Side-chain swaps in a minibinder for a PEP-CTERM protein

The target is a PEP-CTERM protein-sorting domain-containing protein from Thalassoglobus neptunius, possibly just one domain of it.

Target sequence: MVIAENALSIVSFGAAVFDTVDRAQSFTATQSGKLTTIELQLWRNPTGNPSDDLSVSLTTLNGAGLPDLTGVLASRTVGALDIPTDGFSTNFTSVDFSSSMIDLIAGEMYAIVLTSNTGSTPDWYLWSTSELNPYADGVSFFGIGVLSPIPGQDSGFRVNAASVVPEPASAFLMLTGVCGVGLLRRRSRTR

Starting binder: GKIPLSEEDIEELKKEFEKFLKLHPKKKKFKELSFEQIVNVVENPNEPYEYDENLTITSLYDEDKNTFTVIFNDLSLPSIGVYIFQFKRKKR

Every structure here is computed, and every verdict on binding comes from a prediction rather than a measurement.

What does N73Y/V82N do to the starting binder? Its Asn73 hydrogen-bonds to target Thr121, while its Val82 pairs backbones with target Gly14 and rests against Trp43, Trp124 and Leu126. The mutant is predicted to improve binding and becomes the reference, the design to beat. Tyr73 lies against target Asn45 and Thr121, and Asn82 keeps the backbone pairing while hydrogen-bonding to Asn45 and Trp124. Either swap could be responsible.

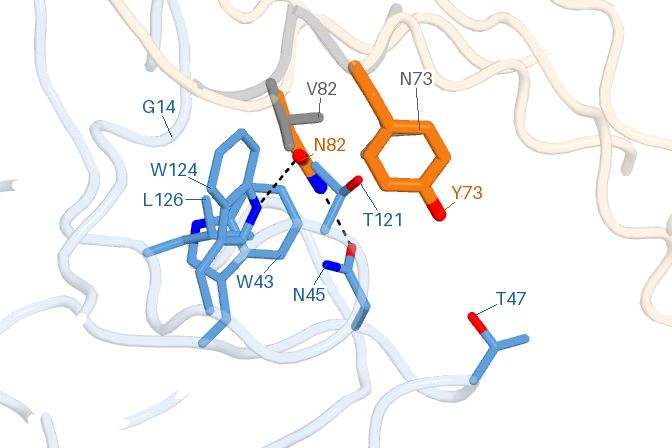
N73Y/V82N, with old side chains gray, new ones orange and target residues blue, including Trp43, Asn45, Thr121 and Trp124. Throughout, dashed lines are the polar contacts of just the one model drawn; a bond that most other predictions lack is treated as absent in the text.

How about K27R, at a binder loop lysine with no steady hold on the target? It is predicted to impair binding. Arg27 makes a salt bridge with target Glu131 and binder Gln86 reaches target Phe88, but binder Ile80 leaves target Phe142. An exposed charge pair may not repay that lost hydrophobic contact.

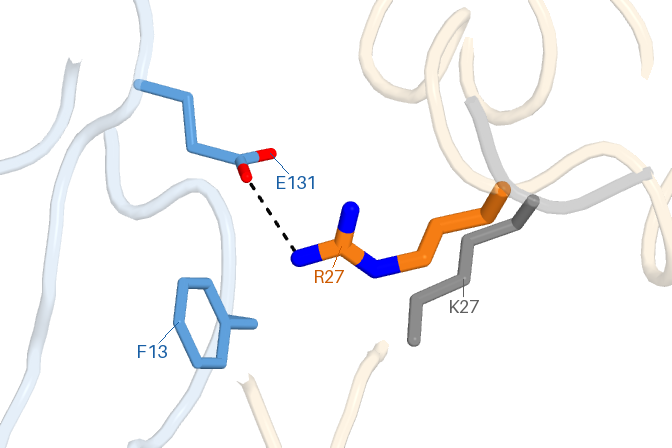
K27R with target Phe13 and Glu131.

What happens with L77G/I84V? The binder's loop residue Leu77 leans on target Phe142, and its strand residue Ile84 on Trp43 and Phe88. Predicted binding improves, so both swaps join the reference. Gly77 only grazes Phe142 and Val84 keeps just Phe88, but binder Pro78 now meets target Ile150 and hydrogen-bonds through its backbone to Arg23. Glycine may let the loop settle differently, though its effect is not isolated.

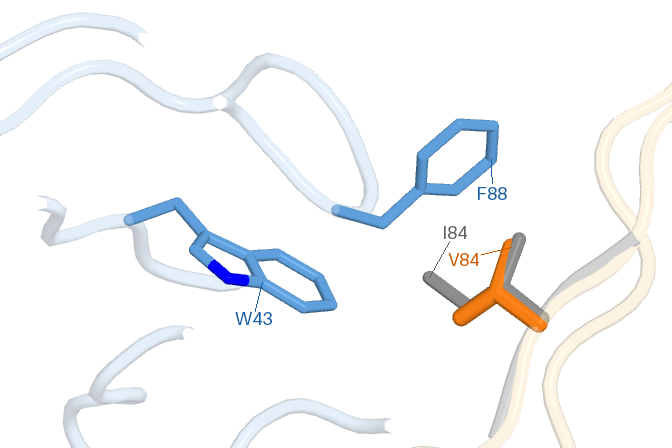
I84V with target Trp43 and Phe88.

Next, what of P78E/Y83L? Besides its bond to target Arg23, binder Pro78 sits against Phe142 and Ile150, while Tyr83, on a binder strand, contacts target Phe13. This pair is predicted to impair binding severely. No reliable bound structure emerges, so the cause is uncertain: a charge beside hydrophobic residues and the loss of an aromatic ring are both plausible.

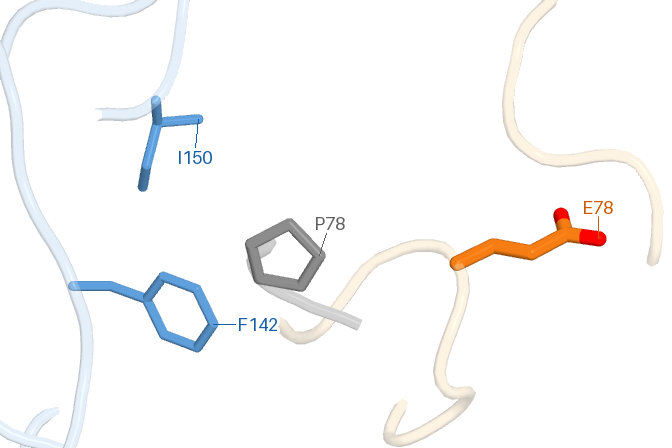
P78E laid onto the reference's pose, with target Phe142 and Ile150.

What does S79A bring? Ser79, in the binder loop, touches target Phe13 and hydrogen-bonds to Gln153. The swap is predicted to impair binding. Ala79 still touches Phe13 but has no hydroxyl to offer Gln153, and binder Pro78 slips off target Ile150. The polar link probably helps position the loop.

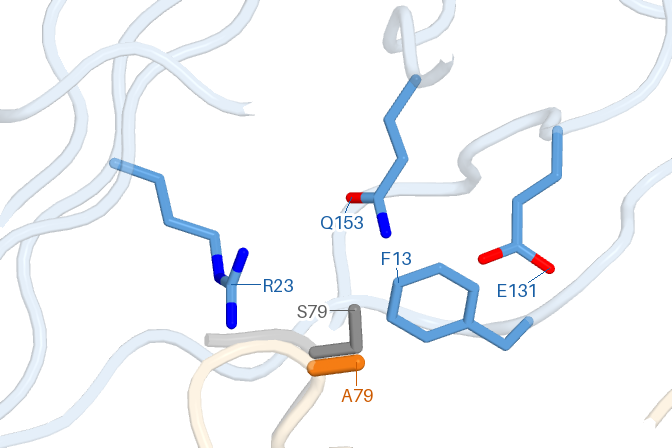
S79A with target Phe13, Arg23, Glu131 and Gln153.

How does L75I/P78H fare? In the same binder loop, Leu75 rests on target Trp124 and Pro78 on Phe142 and Ile150. A large loss of binding is predicted. The model cannot place the mutant with confidence, so contacts offer no explanation, although giving up proline's rigid ring could change the loop's shape.

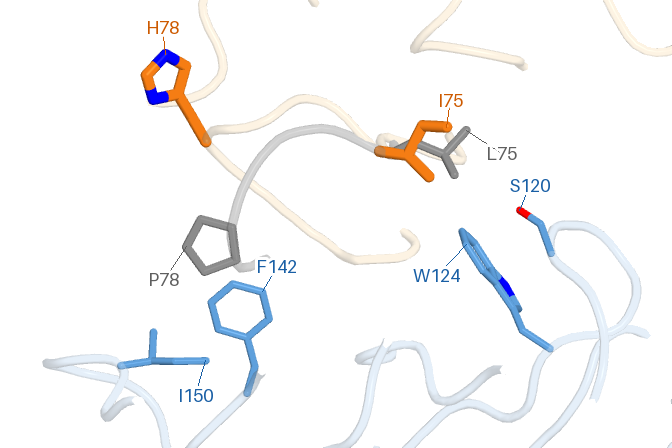
L75I/P78H laid onto the reference's pose, with target Trp124, Phe142 and Ile150.

And I71V/G81M, in neighboring binder strands? Ile71 only brushes target Asn45, and Gly81 lightly contacts Gly14, Ala16, Trp124 and Leu126. Together the swaps are predicted to impair binding greatly. There is no trustworthy pose to inspect, but methionine may be too large for a spot where glycine lets the chains approach closely.

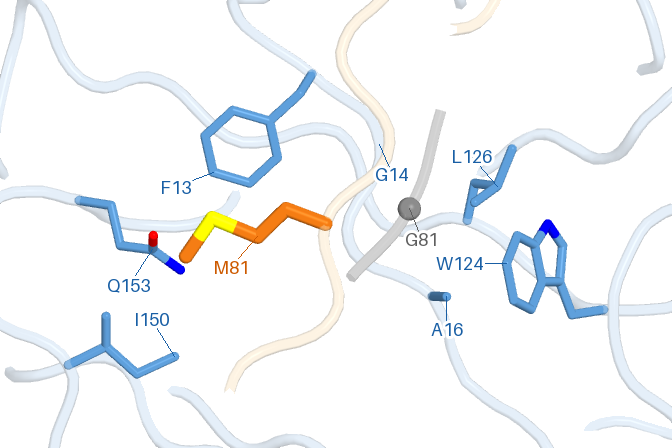
G81M with target Gly14, Ala16, Trp124 and Leu126.

What about Y83M alone, replacing the binder tyrosine that lies against target Phe13? Predicted binding falls sharply. Met83 still reaches Phe13, yet binder Pro78 loses target Ile150 and binder Ser79 loses its bond to Gln153. A flexible side chain seems a poor substitute for the flat ring, which may also steady the nearby loop.

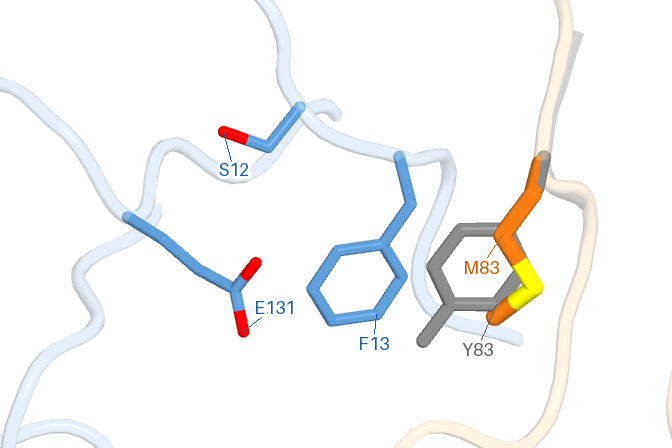
Y83M with target Ser12, Phe13 and Glu131.

Where does S79N lead, given binder Ser79's contacts with target Phe13 and Gln153? It is predicted to leave binding about the same, and the reference keeps serine. Asn79 preserves both contacts, including the hydrogen bond. Set beside the alanine mutant, this suggests the position suits a small polar side chain.

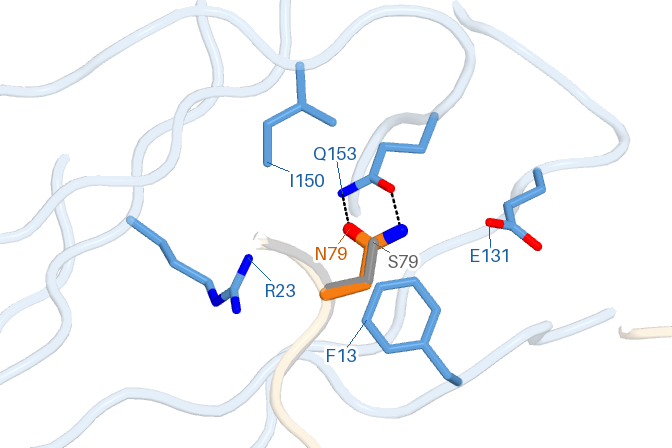
S79N with target Phe13, Glu131 and Gln153.

What does L75I do by itself, where binder Leu75 meets target Trp124? The model predicts that it impairs binding. Ile75 stays on Trp124, but binder Pro78 parts from target Ile150, perhaps because branching next to the backbone shifts the loop. The loss is smaller than with L75I/P78H, suggesting that histidine added to the harm there.

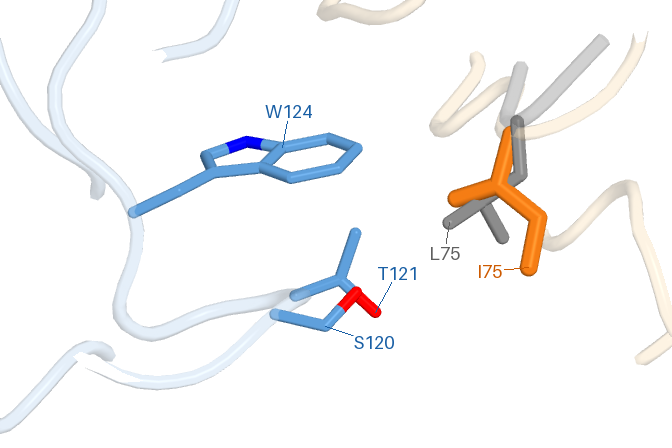
L75I with target Ser120, Thr121 and Trp124.

How does the binder respond to L75V/G81E? Its Leu75 contacts target Trp124, and its Gly81 skims that same residue along with Gly14, Ala16 and Leu126. The combination is predicted to impair binding heavily. With no dependable pose, neither swap can be singled out. Valine branches as isoleucine does, and glutamate would bring bulk and charge into a tight, largely nonpolar space.

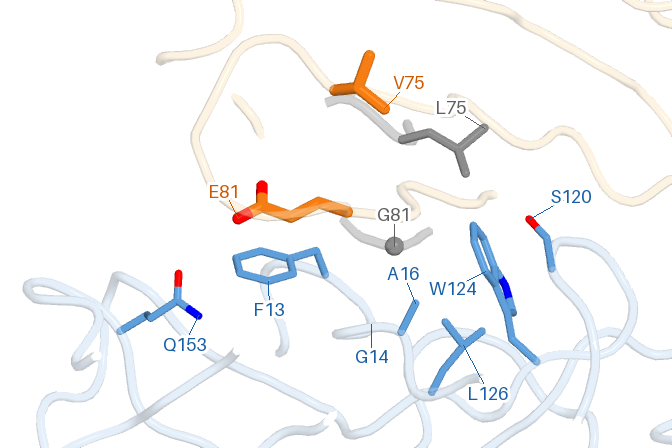
L75V/G81E with target Gly14, Ala16, Trp124 and Leu126.

What if N82V restores the starting residue? Binder Asn82 pairs backbones with target Gly14, touches Trp43 and Leu126, and hydrogen-bonds to Asn45 and Trp124. The reversal is predicted to improve binding and becomes the reference. Val82 keeps the backbone pairing and nestles among Trp43, Trp124 and Leu126, a patch that apparently prefers a compact hydrophobic group. Binder Phe20 and His24 also reach target Ser12, and His24 bonds to Glu131. The earlier gain may therefore have come from Tyr73, though the rest of the binder has since changed.

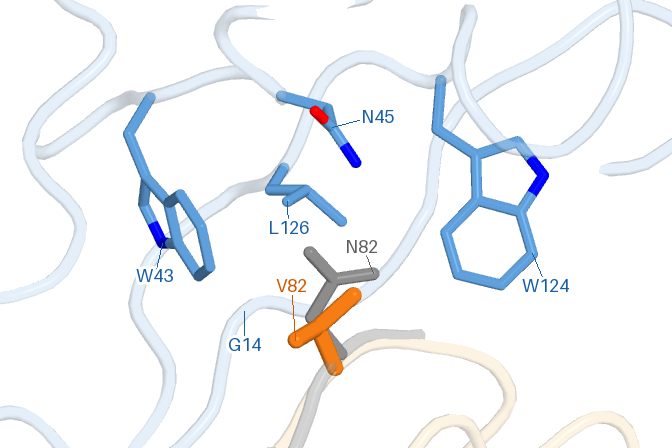
N82V with target Gly14, Trp43, Asn45, Trp124 and Leu126.

What comes of P78D/V84P? Binder Pro78 contacts target Arg23, Phe142 and Ile150, while Val84 pairs backbones with target Ser12 and touches Phe88. A steep drop in predicted binding follows. Asp78 loses the bond to Arg23, and Pro84, lacking a backbone NH, no longer pairs with Ser12. Binder Phe20 and His24 also leave Ser12, and Pro25 leaves target Leu132. A disrupted strand pairing is a likely contributor, though both swaps may matter.

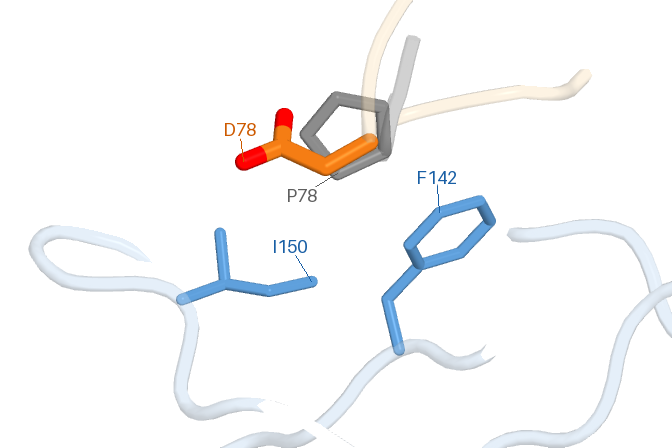
P78D with target Phe142 and Ile150.

How about V82I/Y83W? Binder Val82 sits among target Trp43, Trp124 and Leu126, and Tyr83 now both touches Phe13 and hydrogen-bonds to Glu131. These swaps are predicted to impair binding by a wide margin. Ile82 retains valine's contacts, but Trp83 keeps only Phe13, and binder Phe20, His24 and Pro25 lose their contacts with target Ser12 and Leu132. Extra bulk at either position may push that region away.

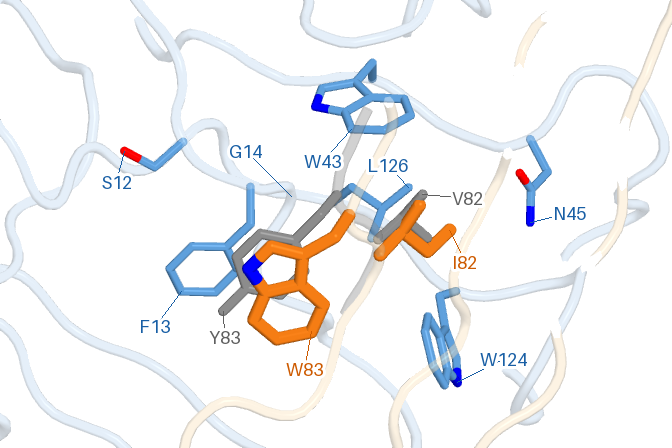
V82I/Y83W with target Phe13, Trp43, Trp124 and Leu126.

What effect has F20Y, at a binder helix residue that rests on target Ser12? It is predicted to impair binding markedly. Tyr20 makes no lasting target contact, and binder His24, Pro25 and Pro78 lose target Ser12, Leu132 and Ile150, respectively. The added hydroxyl may unsettle how the helix sits, though contacts alone do not show why.

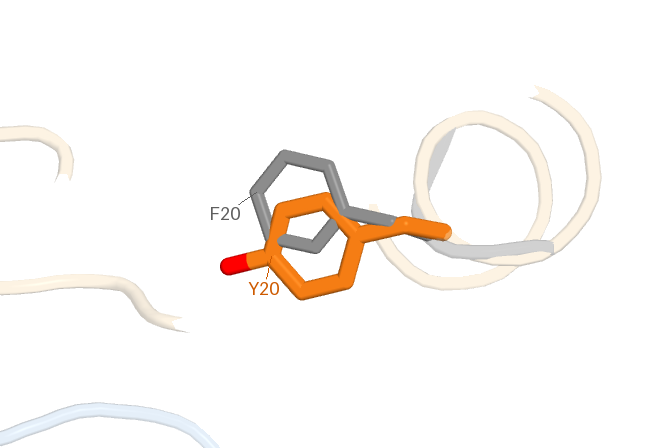
F20Y with the old binder laid onto the new pose and no target residue near enough to draw.

What about K22R/I80N? Lys22, on the binder helix, grazes target Leu132. Ile80, in the loop, lies against target Phe18, Val21 and Trp124, with backbone bonds to Ala16 and Arg23. Predicted binding is essentially unchanged, and the reference stands. Arg22 behaves much like lysine, while Asn80 keeps the backbone bonds and trades hydrophobic packing for further hydrogen bonding to Arg23. Binder Lys26 gains a bond to target Pro151's backbone, while binder Phe20 loses target Ser12, and Ser79 and Tyr83 lose Glu131. The gains and losses may cancel.

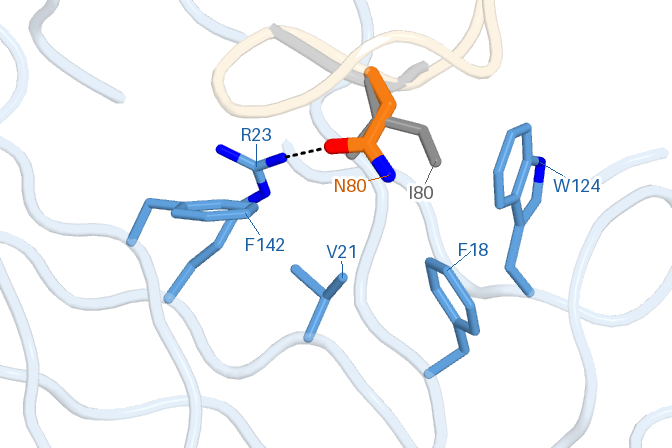
I80N with target Phe18, Val21, Arg23 and Trp124.

The best design overall is the reference left by N82V, which differs from the start by N73Y/L77G/I84V. It is predicted to bind far better than the starting binder, with a confidently modelled interface.

Final binder: GKIPLSEEDIEELKKEFEKFLKLHPKKKKFKELSFEQIVNVVENPNEPYEYDENLTITSLYDEDKNTFTVIFYDLSGPSIGVYVFQFKRKKR

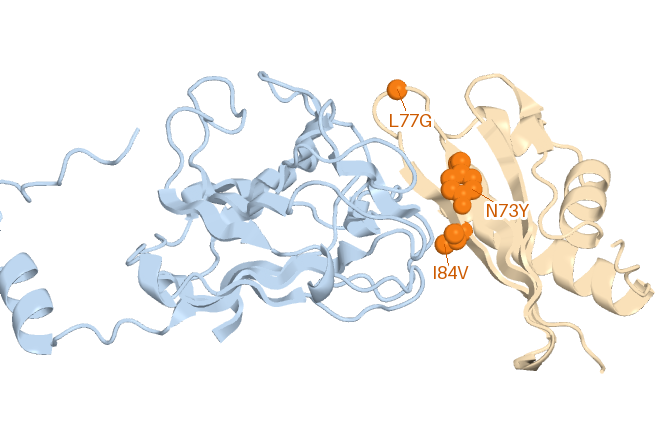
The final complex, target pale blue and binder pale orange, with side chains that differ from the start as orange spheres.

For this target, the predictions favor a binder whose backbone at positions 80, 82 and 84 pairs with target Ala16, Gly14 and Ser12. Along that stretch they favor valine at 82 for the patch of Trp43, Trp124 and Leu126, tyrosine at 83 for Phe13 and Glu131, and valine at 84 for Phe88. Position 80 may accept either hydrophobic packing or polar contact with Arg23.

In the preceding binder loop, they favor Leu75 on target Trp124 and a small hydrogen-bonding residue at 79 for Gln153. Binder Phe20 is preferred to tyrosine beside target Ser12. Binder Pro78 and Gly81 look worth keeping, though they were only replaced alongside other swaps, and Tyr73, Gly77 and Val84 likewise arrived in pairs of swaps without individual proof.

The predictions discourage isoleucine at binder position 75, alanine at 79, replacing Tyr83 and, less certainly, crowding position 81 or putting proline in the paired strand. Nor do they reward a new polar contact for its own sake, as Arg27 and Asn82 show.